# Minibinder variants against a nuclear transport factor 2 family protein

The target is a nuclear transport factor 2 family protein from the Terrabacteria group.

Target sequence: MTTEQAMKAALQHYIDGFNAGDAEAILSLFAEHATLEDPVGGPVREGRQAISEFCQRATASGAKLTLVAPITGSHSNAAAMAFIADTVRNGKRVNIQAIDVMTFDDSGKIASMRAYWGPEDLKIL

Starting binder: SAKETVSSVSDSYLRFYVKLALRVFGLAGLSEATVDELVRLARKELAGYEADDLEDEVFDMIERIYQ

Modelled complex:
Amino acid sequence: MTTEQAMKAALQHYIDGFNAGDAEAILSLFAEHATLEDPVGGPVREGRQAISEFCQRATASGAKLTLVAPITGSHSNAAAMAFIADTVRNGKRVNIQAIDVMTFDDSGKIASMRAYWGPEDLKIL
Amino acid sequence: SAKETVSSVSDSYLRFYVKLALRVFGLAGLSEATVDELVRLARKELAGYEADDLEDEVFDMIERIYQ
């Protein structure tokens, strides 16, 4: 069973891994058959190979994630975080405001991740 | 097993990247009718590309049209 503290730590590890450019650290947080949907409404990535490809591309972009509020837990198997991703798109510095919602399996691994953001959440800096 | 192509992604996902590119190029004020036309054009022009290339190809298309 996964505690609220463990879920919050996992989301913090996701942020830290992203900011360190450590794709393997991020991948290790996910369950073997986890799903990843970023942005919501796009194709769903499933399983370790697809998620590894996401982690490699995401960390290679050099994006930096900054929490805009403390990570939010639940008394169930889900936790969420709101953050700004600072990155470069088409040679321009942008920030993207997003909310990630993650569910966890009984071993404390991420079972699903859904990233909420749309074009209006991107700002050119 | 076979890689998904742009022809199989949803219109809403294609529209997402069209609007994203327009925003990056400072064109977010274009009408929704114009956005609809750009989505139809992207569907036609990019159909054979891999879905993983969608963002880059939409950005290139919008840049070519409006640069």

All structures and effects described here are computed predictions, unverified by experiment.

## p.Val24Tyr + p.Asp52Trp

Where these swaps are made, predicted affinity is roughly preserved. Binder Val24 touches target Lys92 and Leu122; tyrosine trades Leu122 for Arg89, Val94 and Ile124 and adds hydrogen bonds involving the backbone. Binder Trp52 removes a charge near target Glu53 and leans against Arg45. Lost contacts with target Asn90 may offset these gains. The starting design remains the baseline.

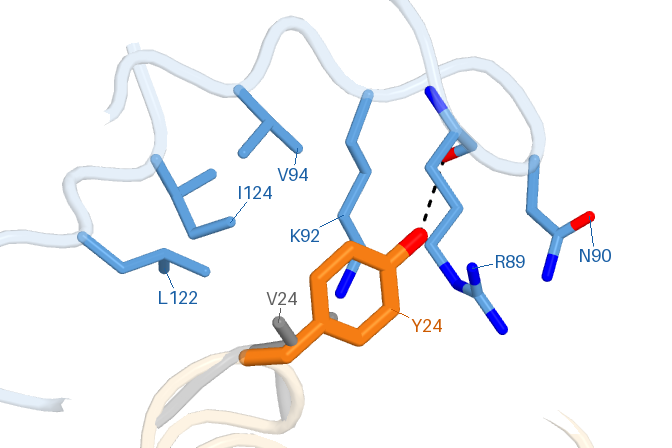
p.Val24Tyr near target Arg89, Lys92 and Val94, with the old side chain gray, the new one orange and target residues blue. In every panel, a dashed line is a polar contact in that particular model; the text counts only contacts that most of the models share.

## p.Ser12Phe + p.Phe16Ile

For binding to the target, this pair is predicted to be very harmful. Binder Ser12 only grazes target Gly41, but Phe16 rests against Pro39, Trp117, Gly118 and Pro119. The variant has no reliable placement. Isoleucine may cover that patch poorly, or Phe12 may crowd its surroundings.

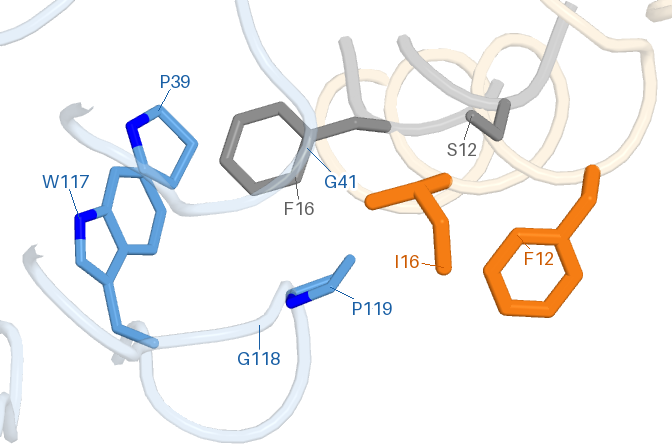
p.Ser12Phe + p.Phe16Ile beside target Pro39, Gly41 and Trp117.

## p.Leu20Arg + p.Arg23Tyr

This variant is expected to associate far less readily than the baseline. Binder Leu20 sits against target Trp117, Pro119 and Leu122, while Arg23 hydrogen-bonds to the backbone of the latter two. The new arrangement is uncertain, but a charge on that nonpolar surface and the loss of arginine's donors could both hurt.

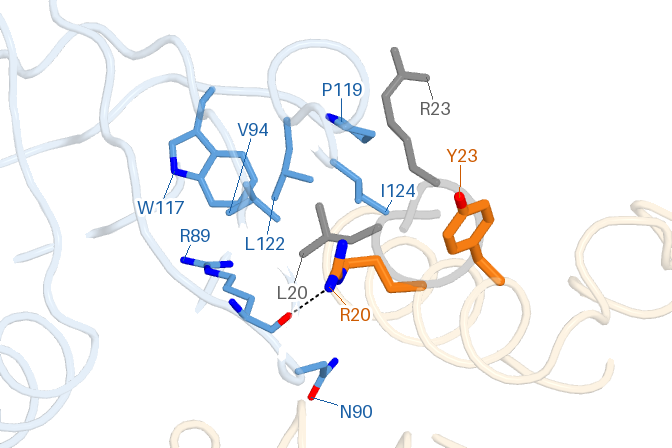
p.Leu20Arg + p.Arg23Tyr near target Trp117, Pro119 and Leu122.

## p.Phe16Glu + p.Tyr17Ile + p.Lys19Leu

With these in place, modelled binding is much weaker, and no dependable pose emerges. In the baseline, binder Tyr17 brushes target Pro39 and Lys19 contacts Pro119. Replacing Phe16 with a carboxylate that is costly to bury is a plausible culprit, though it isn't tested alone.

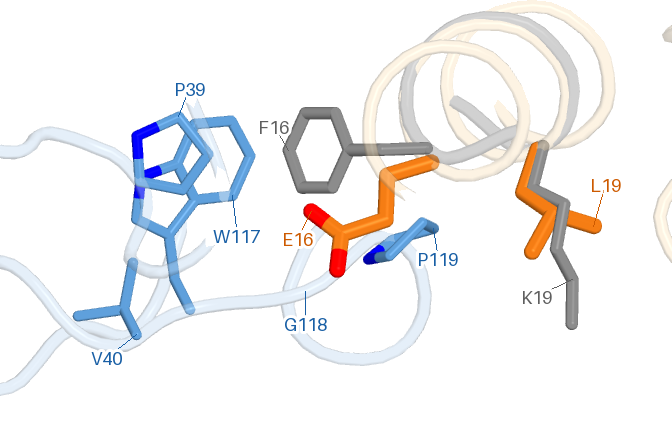
p.Phe16Glu and p.Lys19Leu overlaid on the earlier pose, by target Pro39, Trp117 and Pro119.

## p.Tyr13Phe + p.Leu20Arg + p.Glu55Ala

The computed effect on binding is strongly unfavorable. Binder Tyr13, which lies along target Pro39, Gly42 and Pro43, loses only its hydroxyl. Ala55 cannot keep the glutamate's salt bridge to target Arg89, and Arg20 again brings charge to a nonpolar site. Without a trustworthy pose, the blame stays shared.

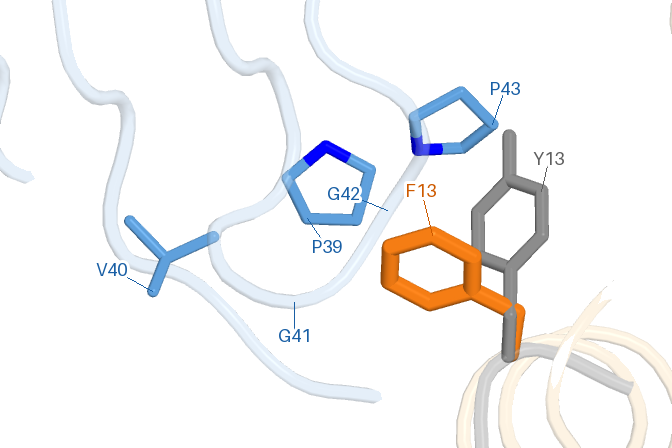
p.Tyr13Phe overlaid on the earlier pose, along target Pro39, Gly42 and Pro43.

## p.Phe16Val + p.Phe59Thr

Where both rings are replaced, predicted affinity drops sharply and the binder's position becomes unclear. The swaps shrink its contact with the target's Trp117 patch and, from helix 3, with Asn90. Small beta-branched residues offer less surface and suit helices less well, which may explain the drop.

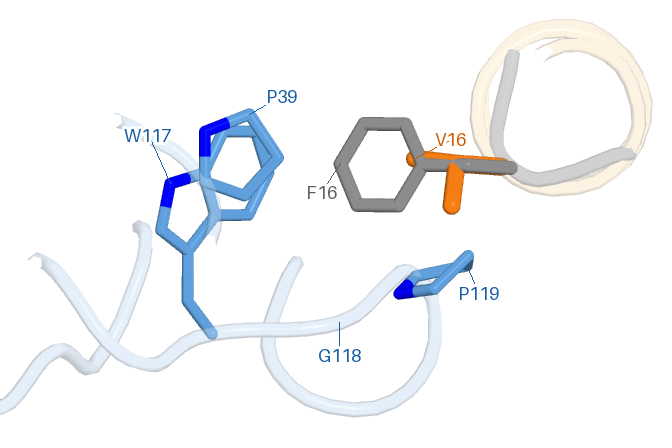
p.Phe16Val overlaid on the earlier pose, facing target Pro39, Trp117 and Pro119.

## p.Phe16Trp + p.Arg23Lys + p.Val24Tyr

For binding, this combination is expected to be severely harmful, and it yields no credible pose. Binder Tyr24 was tolerated earlier, so suspicion falls on the others. Tryptophan may be too bulky beside target Trp117, or lysine may not reproduce arginine's bonds to the target backbone.

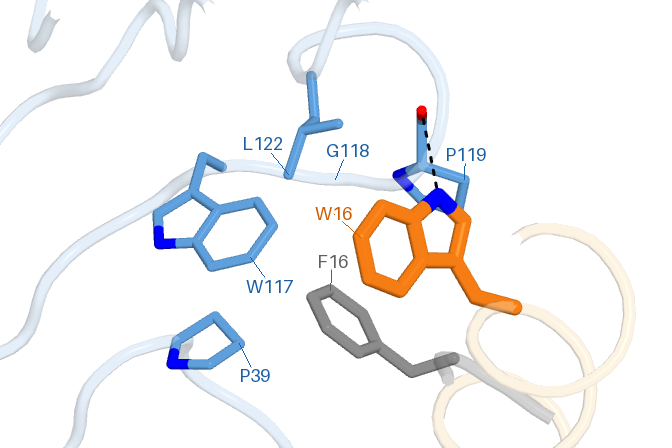
p.Phe16Trp among target Pro39, Trp117, Pro119 and Leu122.

## p.Phe16Met + p.Leu20Ala

In the model, this variant associates far less readily, with no settled placement. The binder's Phe16 and Leu20 sit a helical turn apart and share target Trp117 and Pro119. A flexible chain and a methyl group probably leave that surface poorly covered.

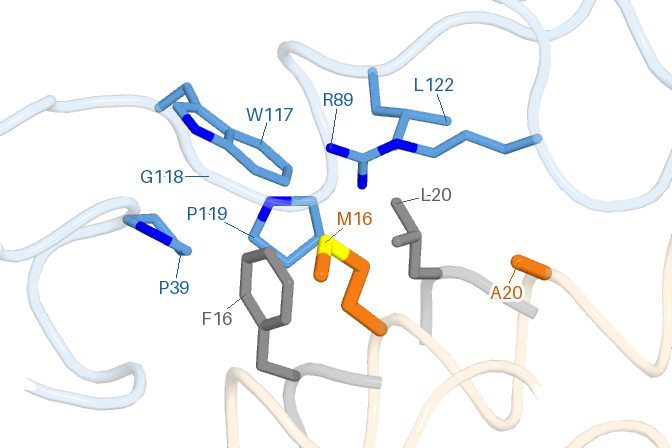
p.Phe16Met + p.Leu20Ala opposite target Trp117, Pro119 and Leu122.

## p.Ser12Thr + p.Arg23Glu + p.Val24Ala

With these swaps, predicted binding is weaker than the baseline's, and the pose is doubtful. Binder Glu23 cannot donate arginine's hydrogen bonds and could repel target Glu120. Ala24 offers less surface to target Lys92 and Leu122, while Thr12 alters a marginal contact. The starting design is still the baseline.

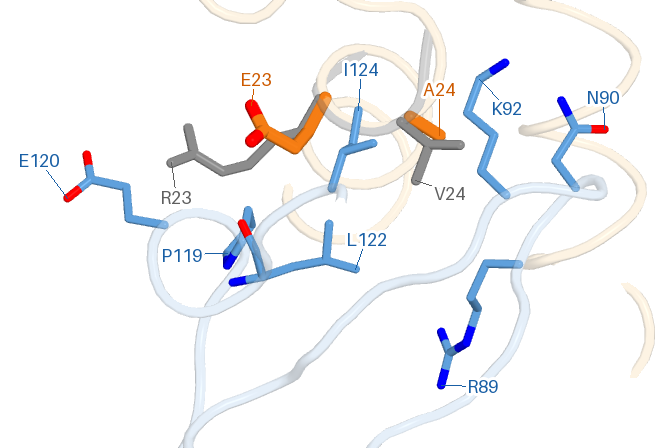
p.Arg23Glu and p.Val24Ala overlaid on the earlier pose, near target Lys92, Glu120 and Leu122.

## p.Val24Tyr + p.Ala51Val

The predicted effect on binding is favorable. Binder Tyr24 again spreads across target Arg89, Lys92, Val94 and Ile124, bonding to Arg89's backbone and, through its own backbone, to Lys92. Val51 just reaches target Pro43, where alanine had no steady contact. Binder Asp56 pairs with target Arg89, and Arg23 gains a bond to Glu120's backbone, while the Asn90 contacts disappear.

Tyr24 made the same contacts in the first variant without a net gain, so it cannot take sole credit. Both swaps join the baseline.

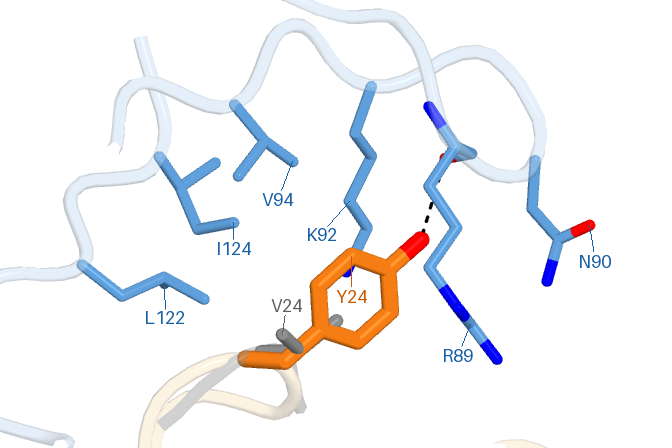
p.Val24Tyr against target Arg89, Lys92, Val94 and Ile124.

## p.Tyr17Leu + p.Asp52Trp + p.Phe59Tyr

Where these swaps are made, computed affinity climbs. Binder Trp52 gives up aspartate's salt bridge with target Arg45 but escapes like-charged Glu53 and lies across Pro43, Val44 and Arg45, keeping its backbone bond to Arg57. Binder Tyr59 stays against target Arg89 and adds a hydrogen bond to Asn90. Leu17 drops a faint contact with target Pro39.

Broader packing may outweigh the lost polar contacts, though Trp52 brought no net gain in its earlier setting. All three carry forward.

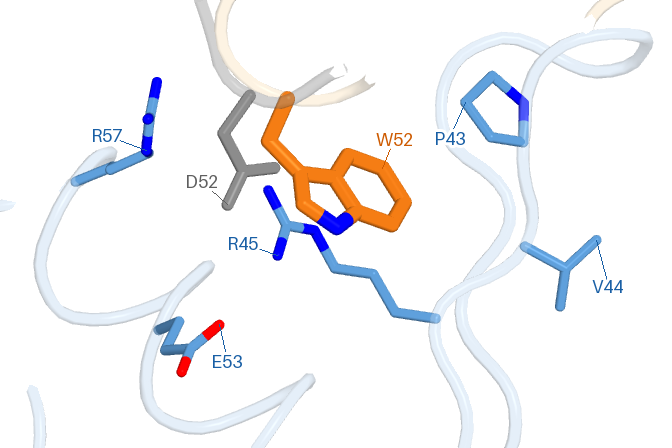
p.Asp52Trp beside target Pro43, Val44, Arg45 and Arg57.

## p.Leu20Phe + p.Tyr24Glu + p.Asp53Ala

For binding, this set is predicted to be very harmful. The pose shifts, with binder Phe20 moving onto target Arg89, Val94 and Ile124, which Tyr24 had covered. Glu24 forms a salt bridge with target Lys92, while Ala53 loses one with Arg57. Binder Phe16 leaves target Pro39 and Gly118. The new contacts apparently fail to compensate, so the baseline stands.

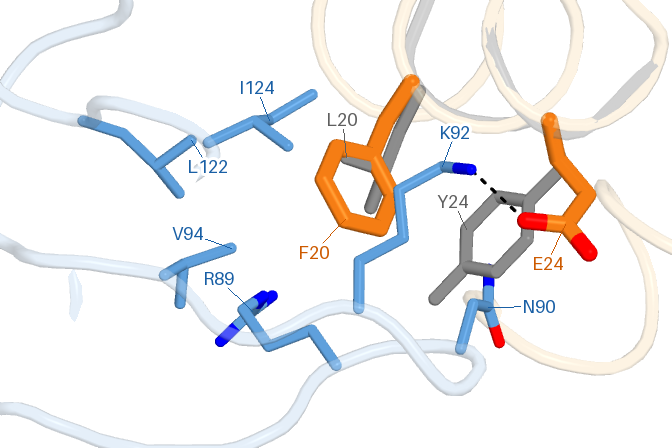
p.Leu20Phe and p.Tyr24Glu near target Arg89, Lys92 and Val94, with the old binder overlaid on the new pose.

## p.Tyr13Ile + p.Phe16Ile + p.Tyr24Trp

This variant is expected to associate far less readily than the baseline, and cannot be placed with confidence. The binder loses both rings flanking target Pro39, while Trp24 lacks tyrosine's hydroxyl and may fit differently against Val94 and Ile124. Any of these could contribute.

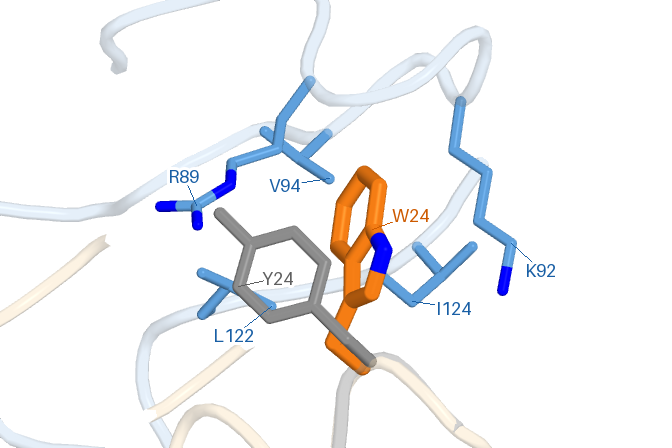
p.Tyr24Trp overlaid on the earlier pose, by target Arg89, Val94 and Ile124.

## p.Leu20Val + p.Phe25Tyr

With this pair in place, modelled binding is stronger. Binder Val20 keeps target Trp117 and exchanges Leu122 for Pro119. Tyr25, like the phenylalanine before it, only skims target Lys92. Binder Tyr24 regains its bond to target Arg89's backbone, lost when the baseline last changed. The smaller valine may let helix 1 settle better, although neither swap is isolated. This becomes the baseline.

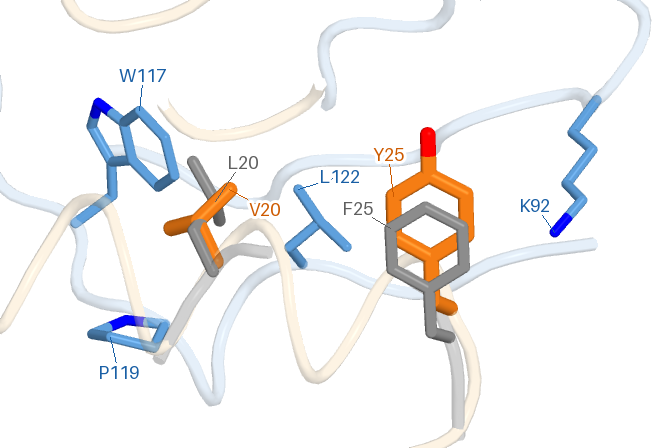
p.Leu20Val + p.Phe25Tyr near target Lys92, Trp117, Pro119 and Leu122.

## p.Glu4Gln + p.Arg23Gln

The predicted effect on binding is essentially null. Binder Gln4 stays peripheral, near target Pro43 and Val44. Gln23 loses arginine's contacts with target Pro119 and Glu120 but still touches Leu122 and bonds to its backbone. A positive charge therefore seems dispensable here. The baseline is unchanged.

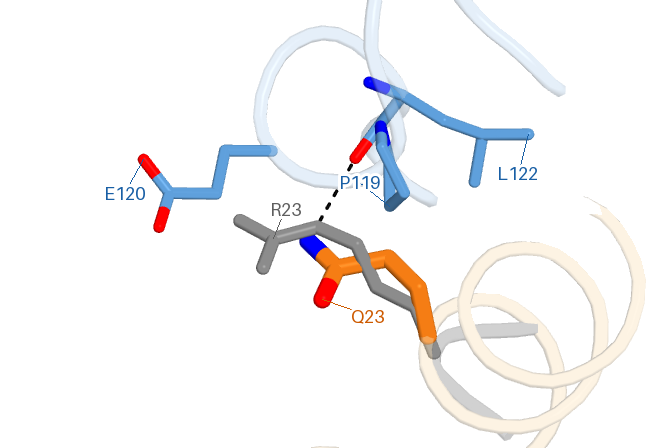
p.Arg23Gln beside target Pro119, Glu120 and Leu122.

## p.Tyr24Asp + p.Asp60Pro

Where these swaps are made, predicted affinity falls steeply, leaving no convincing pose. Binder Asp24 is probably too short and polar to replace the ring against target Val94 and Ile124. Asp60 hardly meets target Arg89, but proline there could disrupt helix 3. Neither swap is kept.

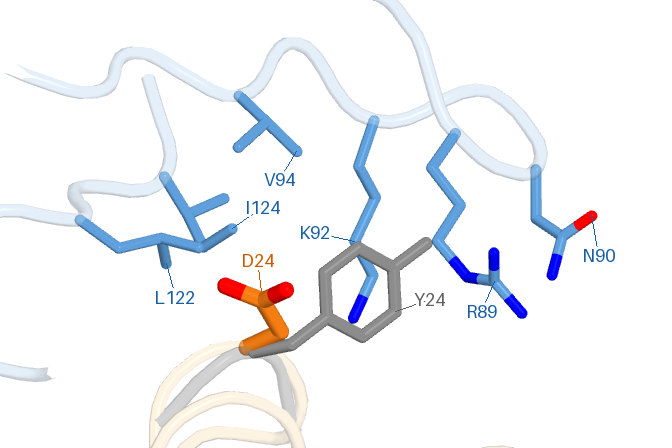
p.Tyr24Asp overlaid on the earlier pose, near target Arg89, Lys92, Val94 and Ile124.

## The resulting binder

The best design combines p.Tyr17Leu + p.Leu20Val + p.Val24Tyr + p.Phe25Tyr + p.Ala51Val + p.Asp52Trp + p.Phe59Tyr. It has a confidently modelled interface and is predicted to bind far better than the start.

Final sequence: SAKETVSSVSDSYLRFLVKVALRYYGLAGLSEATVDELVRLARKELAGYEVWDLEDEVYDMIERIYQ

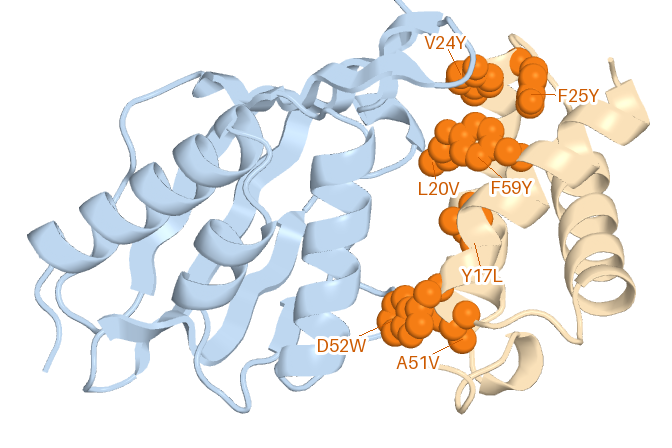
The whole final complex, with the target pale blue, the binder pale orange and side chains that differ from the start as orange spheres.

## What this target wants

On binder helix 1, the predictions favor Tyr13 and Phe16 over the target's Pro39 loop and Trp117 patch, with a modest aliphatic residue, valine or leucine, at 20. Every variant replacing Phe16 fares far worse, though always alongside other swaps. Position 23 suits arginine or glutamine, donating to target Leu122's backbone, and position 24 suits tyrosine spanning target Arg89, Lys92, Val94 and Ile124.

On helix 3, they favor Val51 and Trp52 around target Pro43, Tyr59 against target Arg89, and aspartates at 53 and 56 pairing with target Arg57 and Arg89, respectively.

They argue against charges at binder positions 16 and 20, alanine or phenylalanine at 20, acids at 23 and 24, and proline at 60. Because the swaps come in groups, these preferences remain inferences.